# Designing a minibinder against a bacterial amidase

The target was a bacterial N-acetylmuramoyl-L-alanine amidase.

Target sequence: MTTRIFQWPAGRKTTKRPSTDFIVVHCSATREGQTYDATNIDRWHLNQGWAGIGYHYVVHLDGSIETGRPEDAVGSHVAGYNSRALGVVYIGGLAADGKTAKDTRTPEQKDALVQLLRHLKAKHPKAIIQGHRDFPKVAKACPSFDAKREYATL

Starting binder: MSFDDFDDDEYFSEEEYEELEREARRLARRALRRGPGSLSPRELRALMRVAGQMVHPSASGQAFLRYRESGDSSELLELLRAFLRQ

Modelled complex:
Amino acid sequence: MTTRIFQWPAGRKTTKRPSTDFIVVHCSATREGQTYDATNIDRWHLNQGWAGIGYHYVVHLDGSIETGRPEDAVGSHVAGYNSRALGVVYIGGLAADGKTAKDTRTPEQKDALVQLLRHLKAKHPKAIIQGHRDFPKVAKACPSFDAKREYATL
Amino acid sequence: MSFDDFDDDEYFSEEEYEELEREARRLARRALRRGPGSLSPRELRALMRVAGQMVHPSASGQAFLRYRESGDSSELLELLRAFLRQ
Repeated sequence: MTTRIFQWPAGRKTTKRPSTDFIVVHCSATREGQTYDATNIDRWHLNQGWAGIGYHYVVHLDGSIETGRPEDAVGSHVAGYNSRALGVVYIGGLAADGKTAKDTRTPEQKDALVQLLRHLKAKHPKAIIQGHRDFPKVAKACPSFDAKREYATL
Repeated sequence: MSFDDFDDDEYFSEEEYEELEREARRLARRALRRGPGSLSPRELRALMRVAGQMVHPSASGQAFLRYRESGDSSELLELLRAFLRQ
């Protein structure tokens, strides 16, 4: 498992997450095949008024894994549940038209997600792995596949 | 709790979050009716903290960035319509 480190800026504040009851799978809502990294997502989230990248891990198209917000911090990725949830995003989730939800995971991303989710589940054995769409009052597309069913046995 | 005091890394009770969500829905309706320029910068940021996470954290960020950089609000308004459908 290849890991890149996003440098969370010194002095940028975090709040310690009181529990980890969920490990949540997201897509970046980007077109199939387009490359992005934690720095790109950090810019998007800062510009909408958040503390910075809201996800804790980013899974690139080539299956490499990059860190995001510090793992022990409260994230910004699942409304009403951030104090209890780790966030994992894979790059993709839209067809080439930039609008249609599509499971765009590369074979490398599928393998990397399983490895990462097993690692995080081992650290947080009581956490439930599910997709963003499995939470109440959220749009039902993200992460463009049924993560709760797919990862039910991890 | 004032909507303007919301930080994205704060812990919220269910009741506090429901209040923030109600205010975000009021702001979204105003933005759709009158355009996003009808919201103060503070109101727009507060709206996006809630709406972005309910619709999509990354898509909201991309839509907001396009609006701020180019004035093109089309993706942002589409996101707000999706938010109000939740």

All structures and binding outcomes described here were predicted by computation, not measured in an assay.

## Variant 1

The binder received Tyr11Ile, Gln53Glu and Gly61Ala. Tyr11 had touched target Ser83, Gln53 had hydrogen-bonded within the target's Ser76–Asn82 loop, and the Gly61 backbone had bonded to target Gln48.

The edits improved predicted binding, and this design became the parent for further editing. Ile11 additionally reached target Pro18 and Val74, Glu53 gained a hydrogen bond to target Ser76, and Ala61 rested on target Trp44. Better nonpolar packing and polar anchoring may both have contributed.

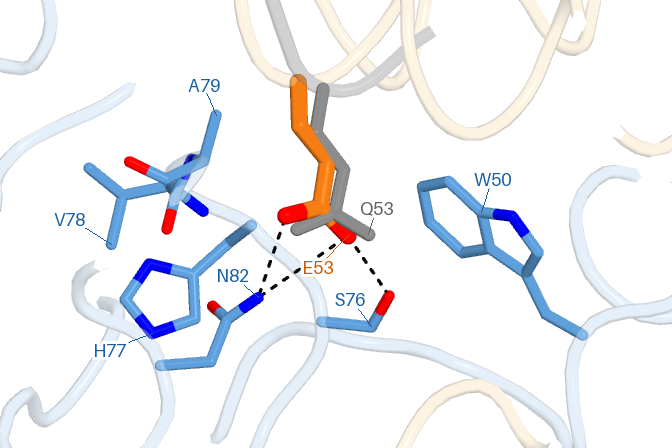
Gln53Glu beside target Trp50, Ser76 and Asn82, with the old side chain gray, the new one orange and target residues blue. These views use one predicted model apiece and draw its polar contacts as dashes; some don't hold up in repeat predictions, and the text doesn't count them.

## Variant 2

Glu53Asp, Pro57Asn and Arg68Gln came next. Glu53 had gripped the target's Ser76 loop, Pro57 had lain against target Trp50, His77 and His132, and Arg68 had bonded to target Asn47.

The binder likely ranked far below the parent. Asp53 kept the bond to target Asn82 but lost Ser76, suggesting that it was too short. Asn57 lost target His132, while Gln68 preserved the old hydrogen bond.

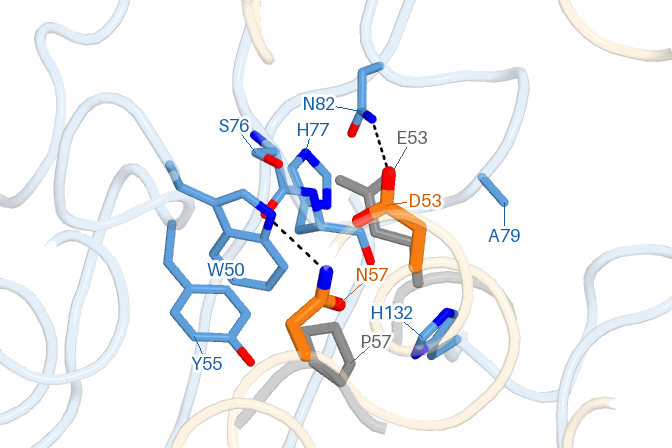
Glu53Asp and Pro57Asn near target Trp50, Ser76, His77 and Asn82.

## Variant 3

This variant combined Arg45Ile, His56Arg and Ala61Gly. Arg45 had touched target Gln48 and Gly49; His56, target Cys27, Ala29 and Cys142; and Ala61, target Trp44.

In the model, the binder appeared much worse at binding, with no reliable placement on the target. Gly61 had been accommodated in the starting design, so crowding by the long Arg56 was a likelier cause.

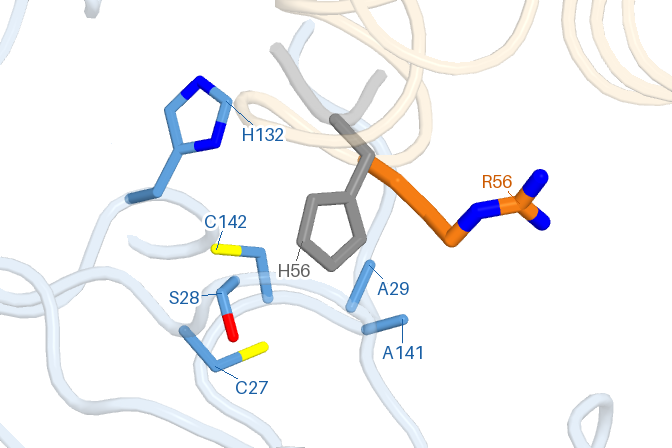
His56Arg overlaid on the parent's pose, near target Cys27, Ala29 and Cys142.

## Variant 4

Tyr17His, Arg49Ser and Phe64Trp were introduced. Tyr17 had covered target Ala79 and Gly80; Arg49, target Gln48 through Trp50; and Phe64, target Asn47 and Gln48.

Predicted binding weakened sharply, and the binder's position became uncertain. Serine probably could not replace the long arginine stem against target Trp50, although either ring change might also have mattered.

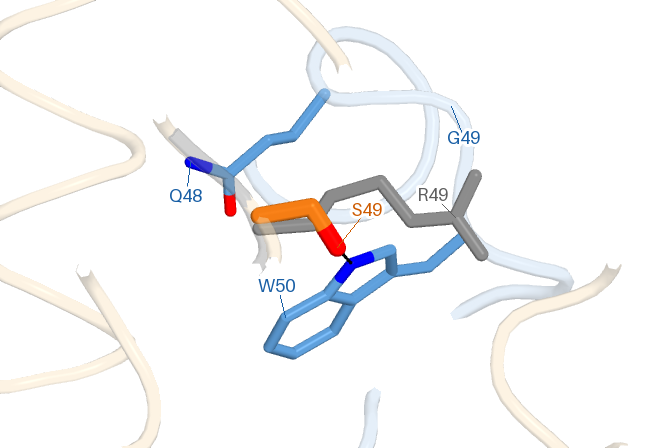
Arg49Ser beside target Gln48, Gly49 and Trp50.

## Variant 5

The edits were Arg45Val, Val55Met and Ser58Lys. Arg45 had met target Gln48 and Gly49, Val55 had touched target Ala139, and Ser58 had sat against target Ser28 while bonding to target Tyr55.

The variant was expected to rank well below the parent, and no dependable complex emerged. Lysine may have been too long for the space that serine occupied.

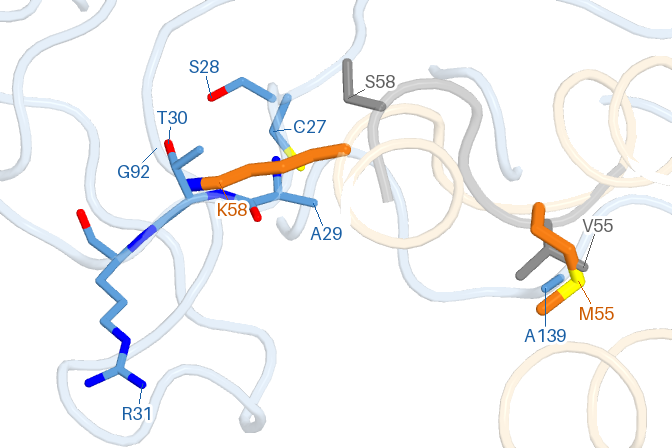
Ser58Lys and Val55Met overlaid on the parent's pose, near target Ser28, Ala29 and Ala139.

## Variant 6

Glu53Gln, Met54Ser and Phe64Tyr were combined. Glu53 had bonded to target Ser76 and Asn82, Met54 had contacted target Ala79, Lys137 and Ala139, and Phe64 had covered target Asn47 and Gln48.

The model suggested a much poorer binder. Tyr64 preserved the ring's contacts, but Gln53 lost the bond to target Ser76 and Ser54 only grazed the surface. Shortening residue 54 probably removed useful packing.

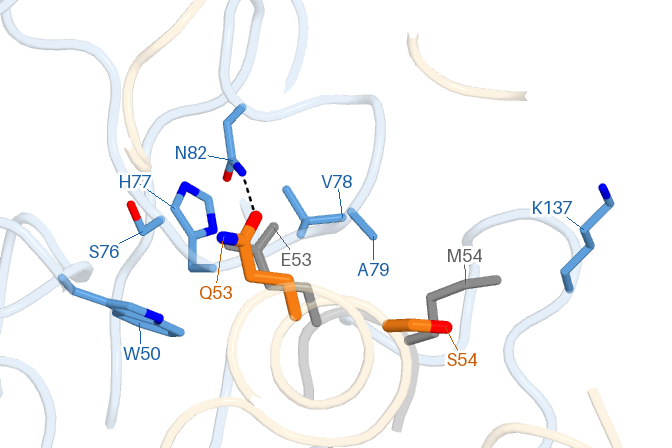
Glu53Gln and Met54Ser near target Ser76, Ala79 and Lys137.

## Variant 7

Met1Val accompanied Glu53Gln and Ser58Asp. Met1 had made no lasting contact, whereas Glu53 had bonded to target Ser76 and Asn82, and Ser58 to target Tyr55.

Computed binding fell steeply. Val1 remained free, Gln53 kept both bonds, and Asp58 bonded to target His45 and Tyr55. These contacts did not explain the decline, though burying a charge at position 58 may have been costly.

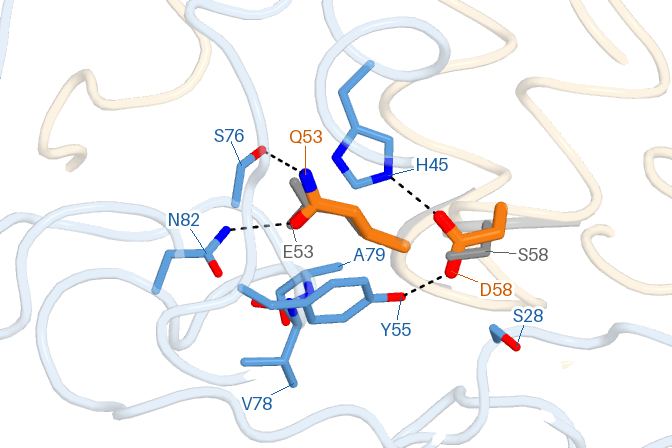
Glu53Gln and Ser58Asp near target His45, Tyr55, Ser76 and Asn82.

## Variant 8

Here Glu53Gln was joined by Arg45Lys and Arg68Glu. Glu53 had held the target's Ser76 loop, Arg45 had touched target Gln48 and Gly49, and Arg68 had bonded to target Asn47.

The binder likely ranked alongside the parent, which was retained. Gln53 kept most of its network, Lys45 still touched target Gln48, and Glu68 still bonded to target Asn47. Charge seemed dispensable at positions 53 and 68, pointing to Met54Ser and Ser58Asp as the likely liabilities in variants 6 and 7.

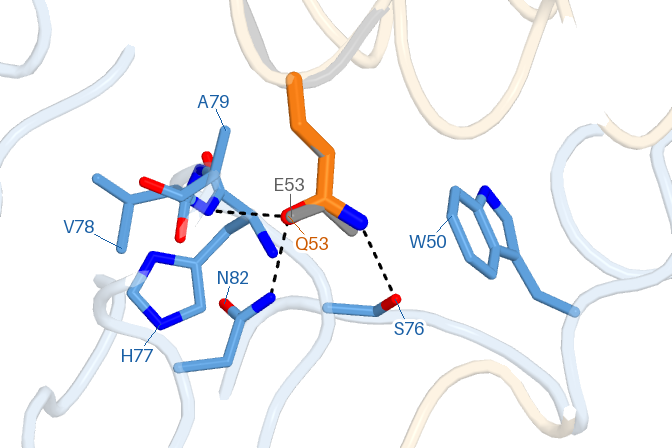
Glu53Gln beside target Ser76, His77, Val78 and Asn82.

## Variant 9

Ala59Val, Gln62Tyr and Phe64Ser altered the binder's third helix. Ala59 had brushed target Ala29, Gln62 had touched target Trp44 and bonded to the Ser28 backbone, and Phe64 had covered target Asn47 and Gln48.

The edits appeared to leave the modelled binder far weaker. Val59 added little, Tyr62 lost the backbone bond while reaching target Thr30, and Ser64 bonded to target Gln48. That bond probably could not replace an aromatic ring's packing.

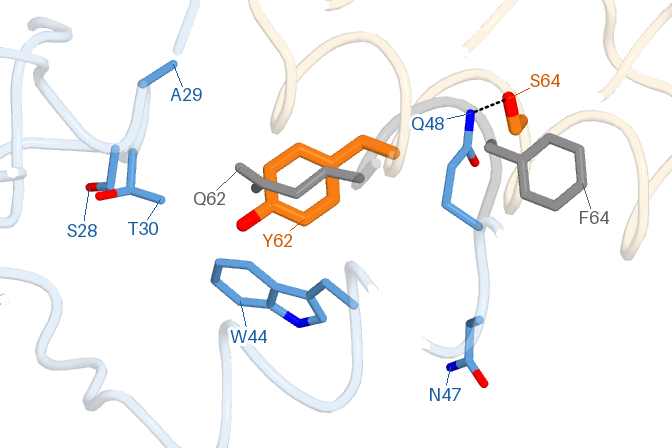
Gln62Tyr and Phe64Ser near target Ser28, Trp44, Asn47 and Gln48.

## Variant 10

This variant carried Glu21Ala, Arg49Phe and Pro57Lys. Glu21 had formed a salt bridge with target Lys137, while Arg49 and Pro57 had both leaned on target Trp50.

Predicted binding dropped greatly, leaving no trustworthy pose. Placing a long, charged lysine among the target's aromatic rings was a plausible cause, though it was not isolated.

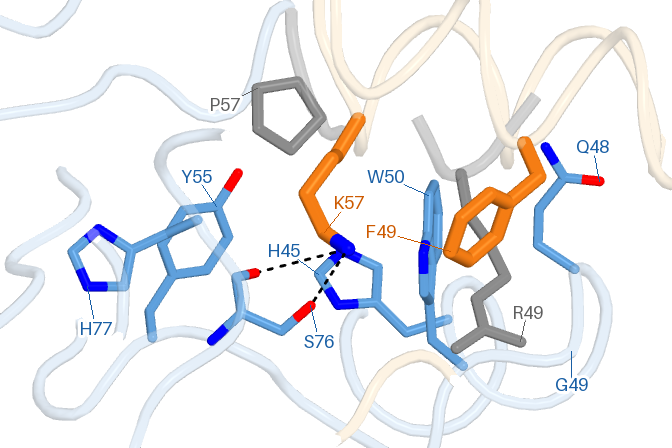
Pro57Lys and Arg49Phe near target Trp50, Tyr55 and His77.

## Variant 11

Asp9Leu, Val55Ile and Ser58Leu were made together. Asp9 had paired with target Lys13 and bonded to target Thr15, Val55 had touched target Ala139, and Ser58 had bonded to target Tyr55.

The binder was expected to fall far behind the parent. Ile55 kept its contact, but Leu9 lost the salt bridge, and Leu58 exchanged its bonds for packing against target Ile41 and Trp44. Hydrophobic contact apparently did not repay the polar losses.

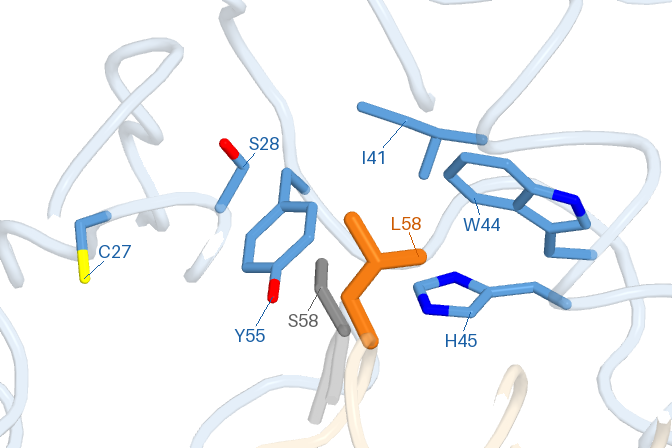
Ser58Leu among target Ser28, Ile41, Trp44 and Tyr55.

## Variant 12

The edits were Arg45Glu, Arg49Lys and Phe64Tyr. All of the original side chains had lain along the target's Asn47–Trp50 stretch.

The model indicated essentially unchanged binding, so the parent stayed. Glu45 and Tyr64 reproduced the old contacts, and Lys49 touched target Trp50 while bonding to the Gly49 backbone. Preserving side-chain reach seemed to suffice, even with the charge reversed at position 45.

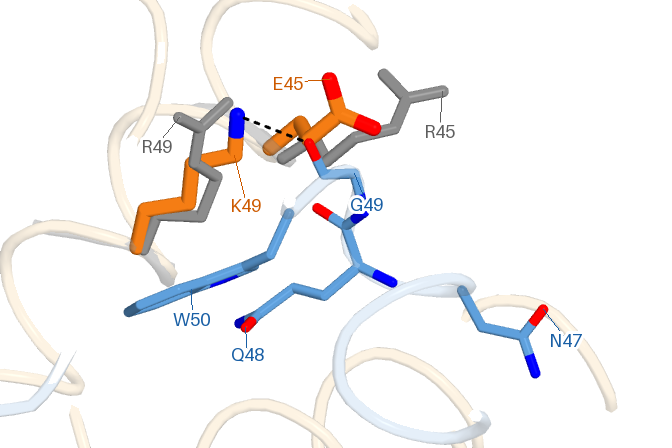
Arg49Lys and Arg45Glu beside target Gln48, Gly49 and Trp50.

## Variant 13

Asp8Asn, Tyr17Glu and Glu53Arg were introduced. Asp8 had formed a salt bridge with target Arg69, Tyr17 had covered target Ala79 and Gly80, and Glu53 had fitted the target's Ser76 loop.

Computed binding weakened drastically, with no credible docking arrangement. Arginine probably overfilled a site suited to glutamate or glutamine, and neutralizing Asp8 may have compounded the damage.

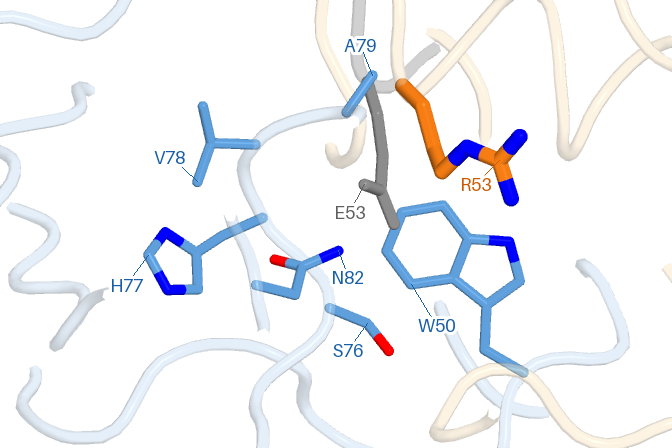
Glu53Arg beside target Trp50, Ser76 and Asn82.

## Variant 14

Arg45Leu, Pro57Trp and Gln62Ser followed. Arg45 had touched target Gln48 and Gly49; Pro57, target Trp50, His77 and His132; and Gln62, target Ser28 and Trp44.

The variant likely ranked far beneath the parent, and its pose was unresolved. Tryptophan may have been too bulky for proline's niche, and serine too short to reach the target's Ser28 backbone.

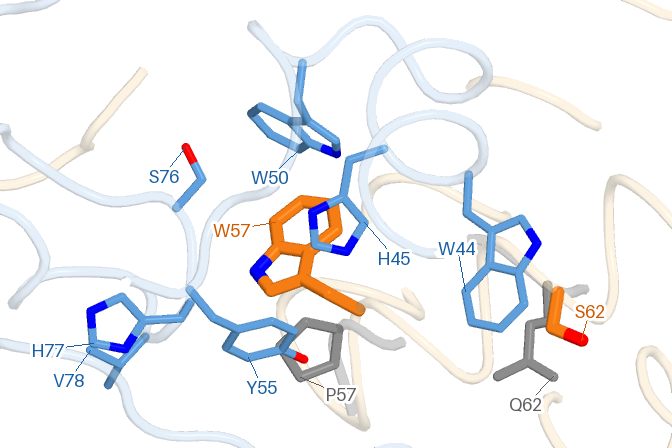
Pro57Trp and Gln62Ser near target Trp44, Trp50 and His77.

## Variant 15

This variant combined Asp7Ile, Ser58Tyr and Ala61His. Asp7 had paired with target Lys13, Ser58 had bonded to target Tyr55, and Ala61 had rested on target Trp44.

The modelled binder appeared much worse and could not be placed with confidence. Rings replacing small residues probably crowded the third helix away from the target, while isoleucine could not sustain a salt bridge.

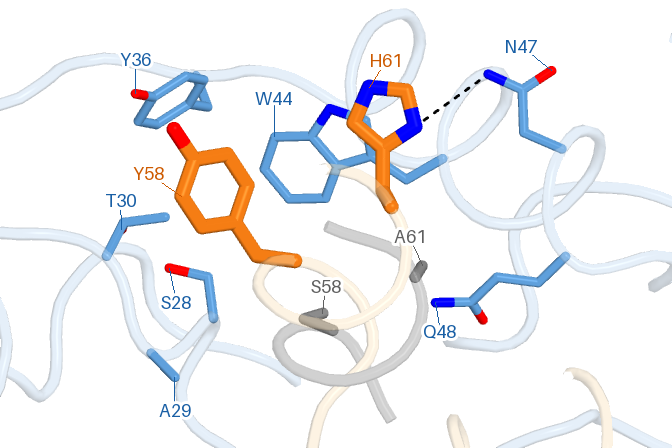
Ser58Tyr and Ala61His near target Ser28, Trp44 and Gln48.

## Variant 16

The edits were Ser60Asn, Gln62Glu and Gln86Asn. Ser60 had bonded to target Gln48, while Gln62 and Gln86 had bonded to the target backbone at Ser28 and Ala139, respectively.

Predicted binding suffered a large loss, and no convincing complex formed. Even these conservative edits may have spoiled hydrogen bonds, since asparagine changes reach and glutamate lacks glutamine's side-chain donor.

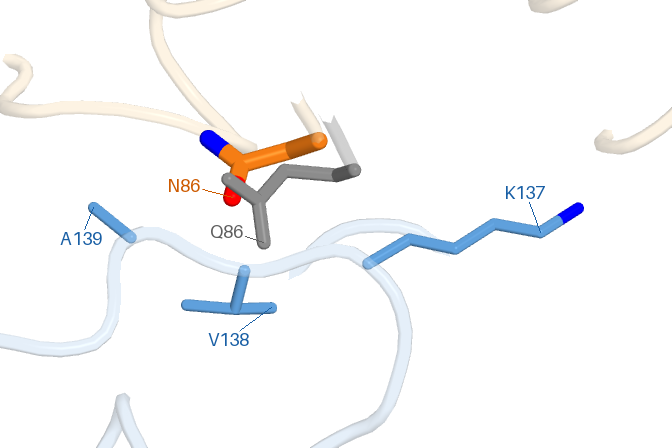
Gln86Asn beside target Lys137, Val138 and Ala139.

## Variant 17

Arg49Pro, Ser60Leu and Arg68Tyr were combined. Arg49 had spanned target Gln48 through Trp50, Ser60 had bonded to target Gln48, and Arg68 to target Asn47.

The binder was expected to rank far lower than the parent. Pro49 retained only target Trp50, Leu60 scarcely met target Gln48, and Tyr68 made no lasting contact. Lost hydrogen bonds and proline's strain on the second helix were plausible causes.

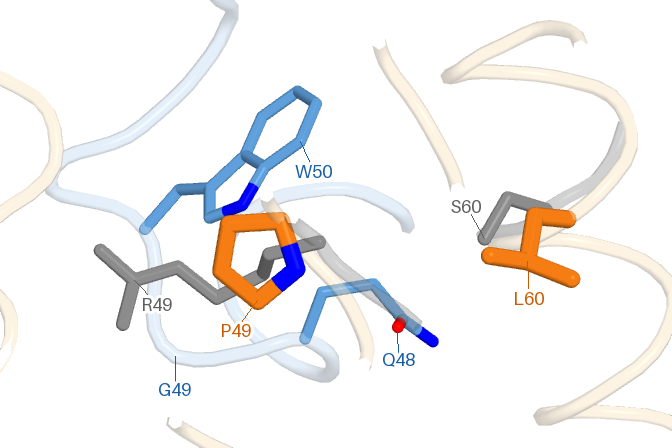
Arg49Pro and Ser60Leu beside target Gln48, Gly49 and Trp50.

## Variant 18

Ile11His, Tyr17Ser and Arg68Asn came next. Ile11 had touched target Pro18, Val74 and Ser83, Tyr17 had covered target Ala79 and Gly80, and Arg68 had bonded to target Asn47.

In the model, the binder appeared substantially weaker. His11 kept only target Ser83, Ser17 disengaged, and Asn68 just brushed target Asn47. Binder Asp9 also released target Thr15, suggesting that the binder's N-terminal loop had loosened.

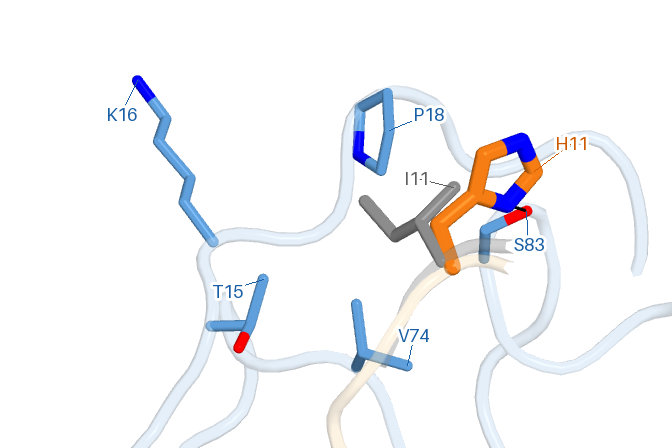
Ile11His near target Pro18, Val74 and Ser83.

## Variant 19

This variant carried Met54Arg, His56Asn and Phe64Tyr. Met54 had contacted target Ala79, Lys137 and Ala139; His56, target Cys27, Ala29 and Cys142; and Phe64, target Asn47 and Gln48.

Predicted binding improved greatly, and the variant became the parent. Arg54 kept methionine's contacts and added a hydrogen bond to the target's Pro136 backbone, Asn56 bonded to the target's Cys27 backbone, and Tyr64 packed as phenylalanine had. Because Phe64Tyr had appeared in the neutral variant 12, the edits at 54 and 56 probably supplied the gain, despite the loss of binder Glu21's salt bridge.

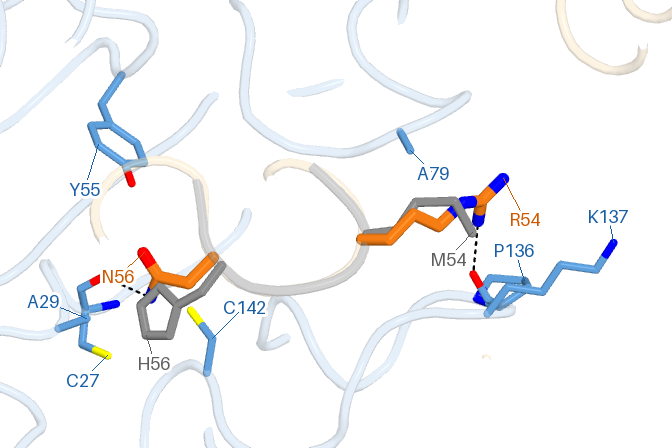
Met54Arg and His56Asn near target Cys27, Pro136, Lys137 and Cys142.

## The final design and what the target favored

Variant 19 was the best design, with a confidently modelled interface and far better predicted binding than the start. It carried Tyr11Ile, Gln53Glu, Met54Arg, His56Asn, Gly61Ala and Phe64Tyr.

Final binder: MSFDDFDDDEIFSEEEYEELEREARRLARRALRRGPGSLSPRELRALMRVAGERVNPSASAQAYLRYRESGDSSELLELLRAFLRQ

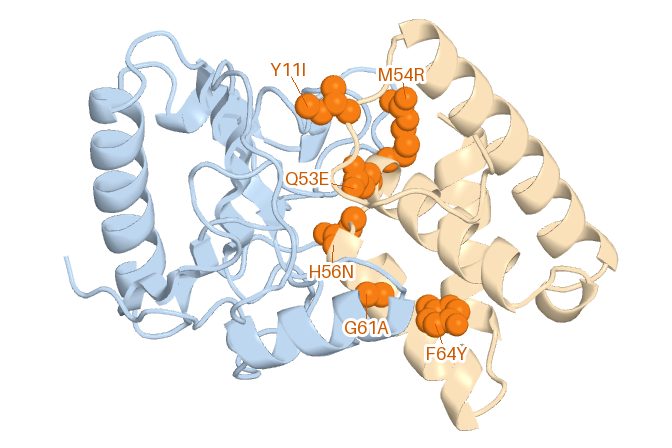
The final complex, with the target pale blue, the binder pale orange and side chains that differ from the start shown as orange spheres.

Because edits came in groups, the preferences at individual positions remained inferences. The predictions favored a core built on binder residues 53–62. Position 53 suited glutamate or glutamine, long enough to bond to target Ser76 and Asn82. A long hydrogen-bond donor at 54 and a compact amide at 56 engaged the target backbone. Small residues fitted the start of the third helix: Pro57 against target Trp50, Ser58 and Ser60 bonding to target Tyr55 and Gln48, and Ala61 on target Trp44. Gln62 supplied a donor to the target's Ser28 backbone.

Around this core, the predictions favored binder aspartates at 8 and 9, isoleucine at 11, tyrosine at 17, arginine or lysine at 49, and phenylalanine or tyrosine at 64. Positions 45 and 68 tolerated either charge. The changes to avoid were larger side chains at 57, 58, 60 and 61, shorter ones at 53 and 54, and hydrophobic replacements for residues that made polar contacts.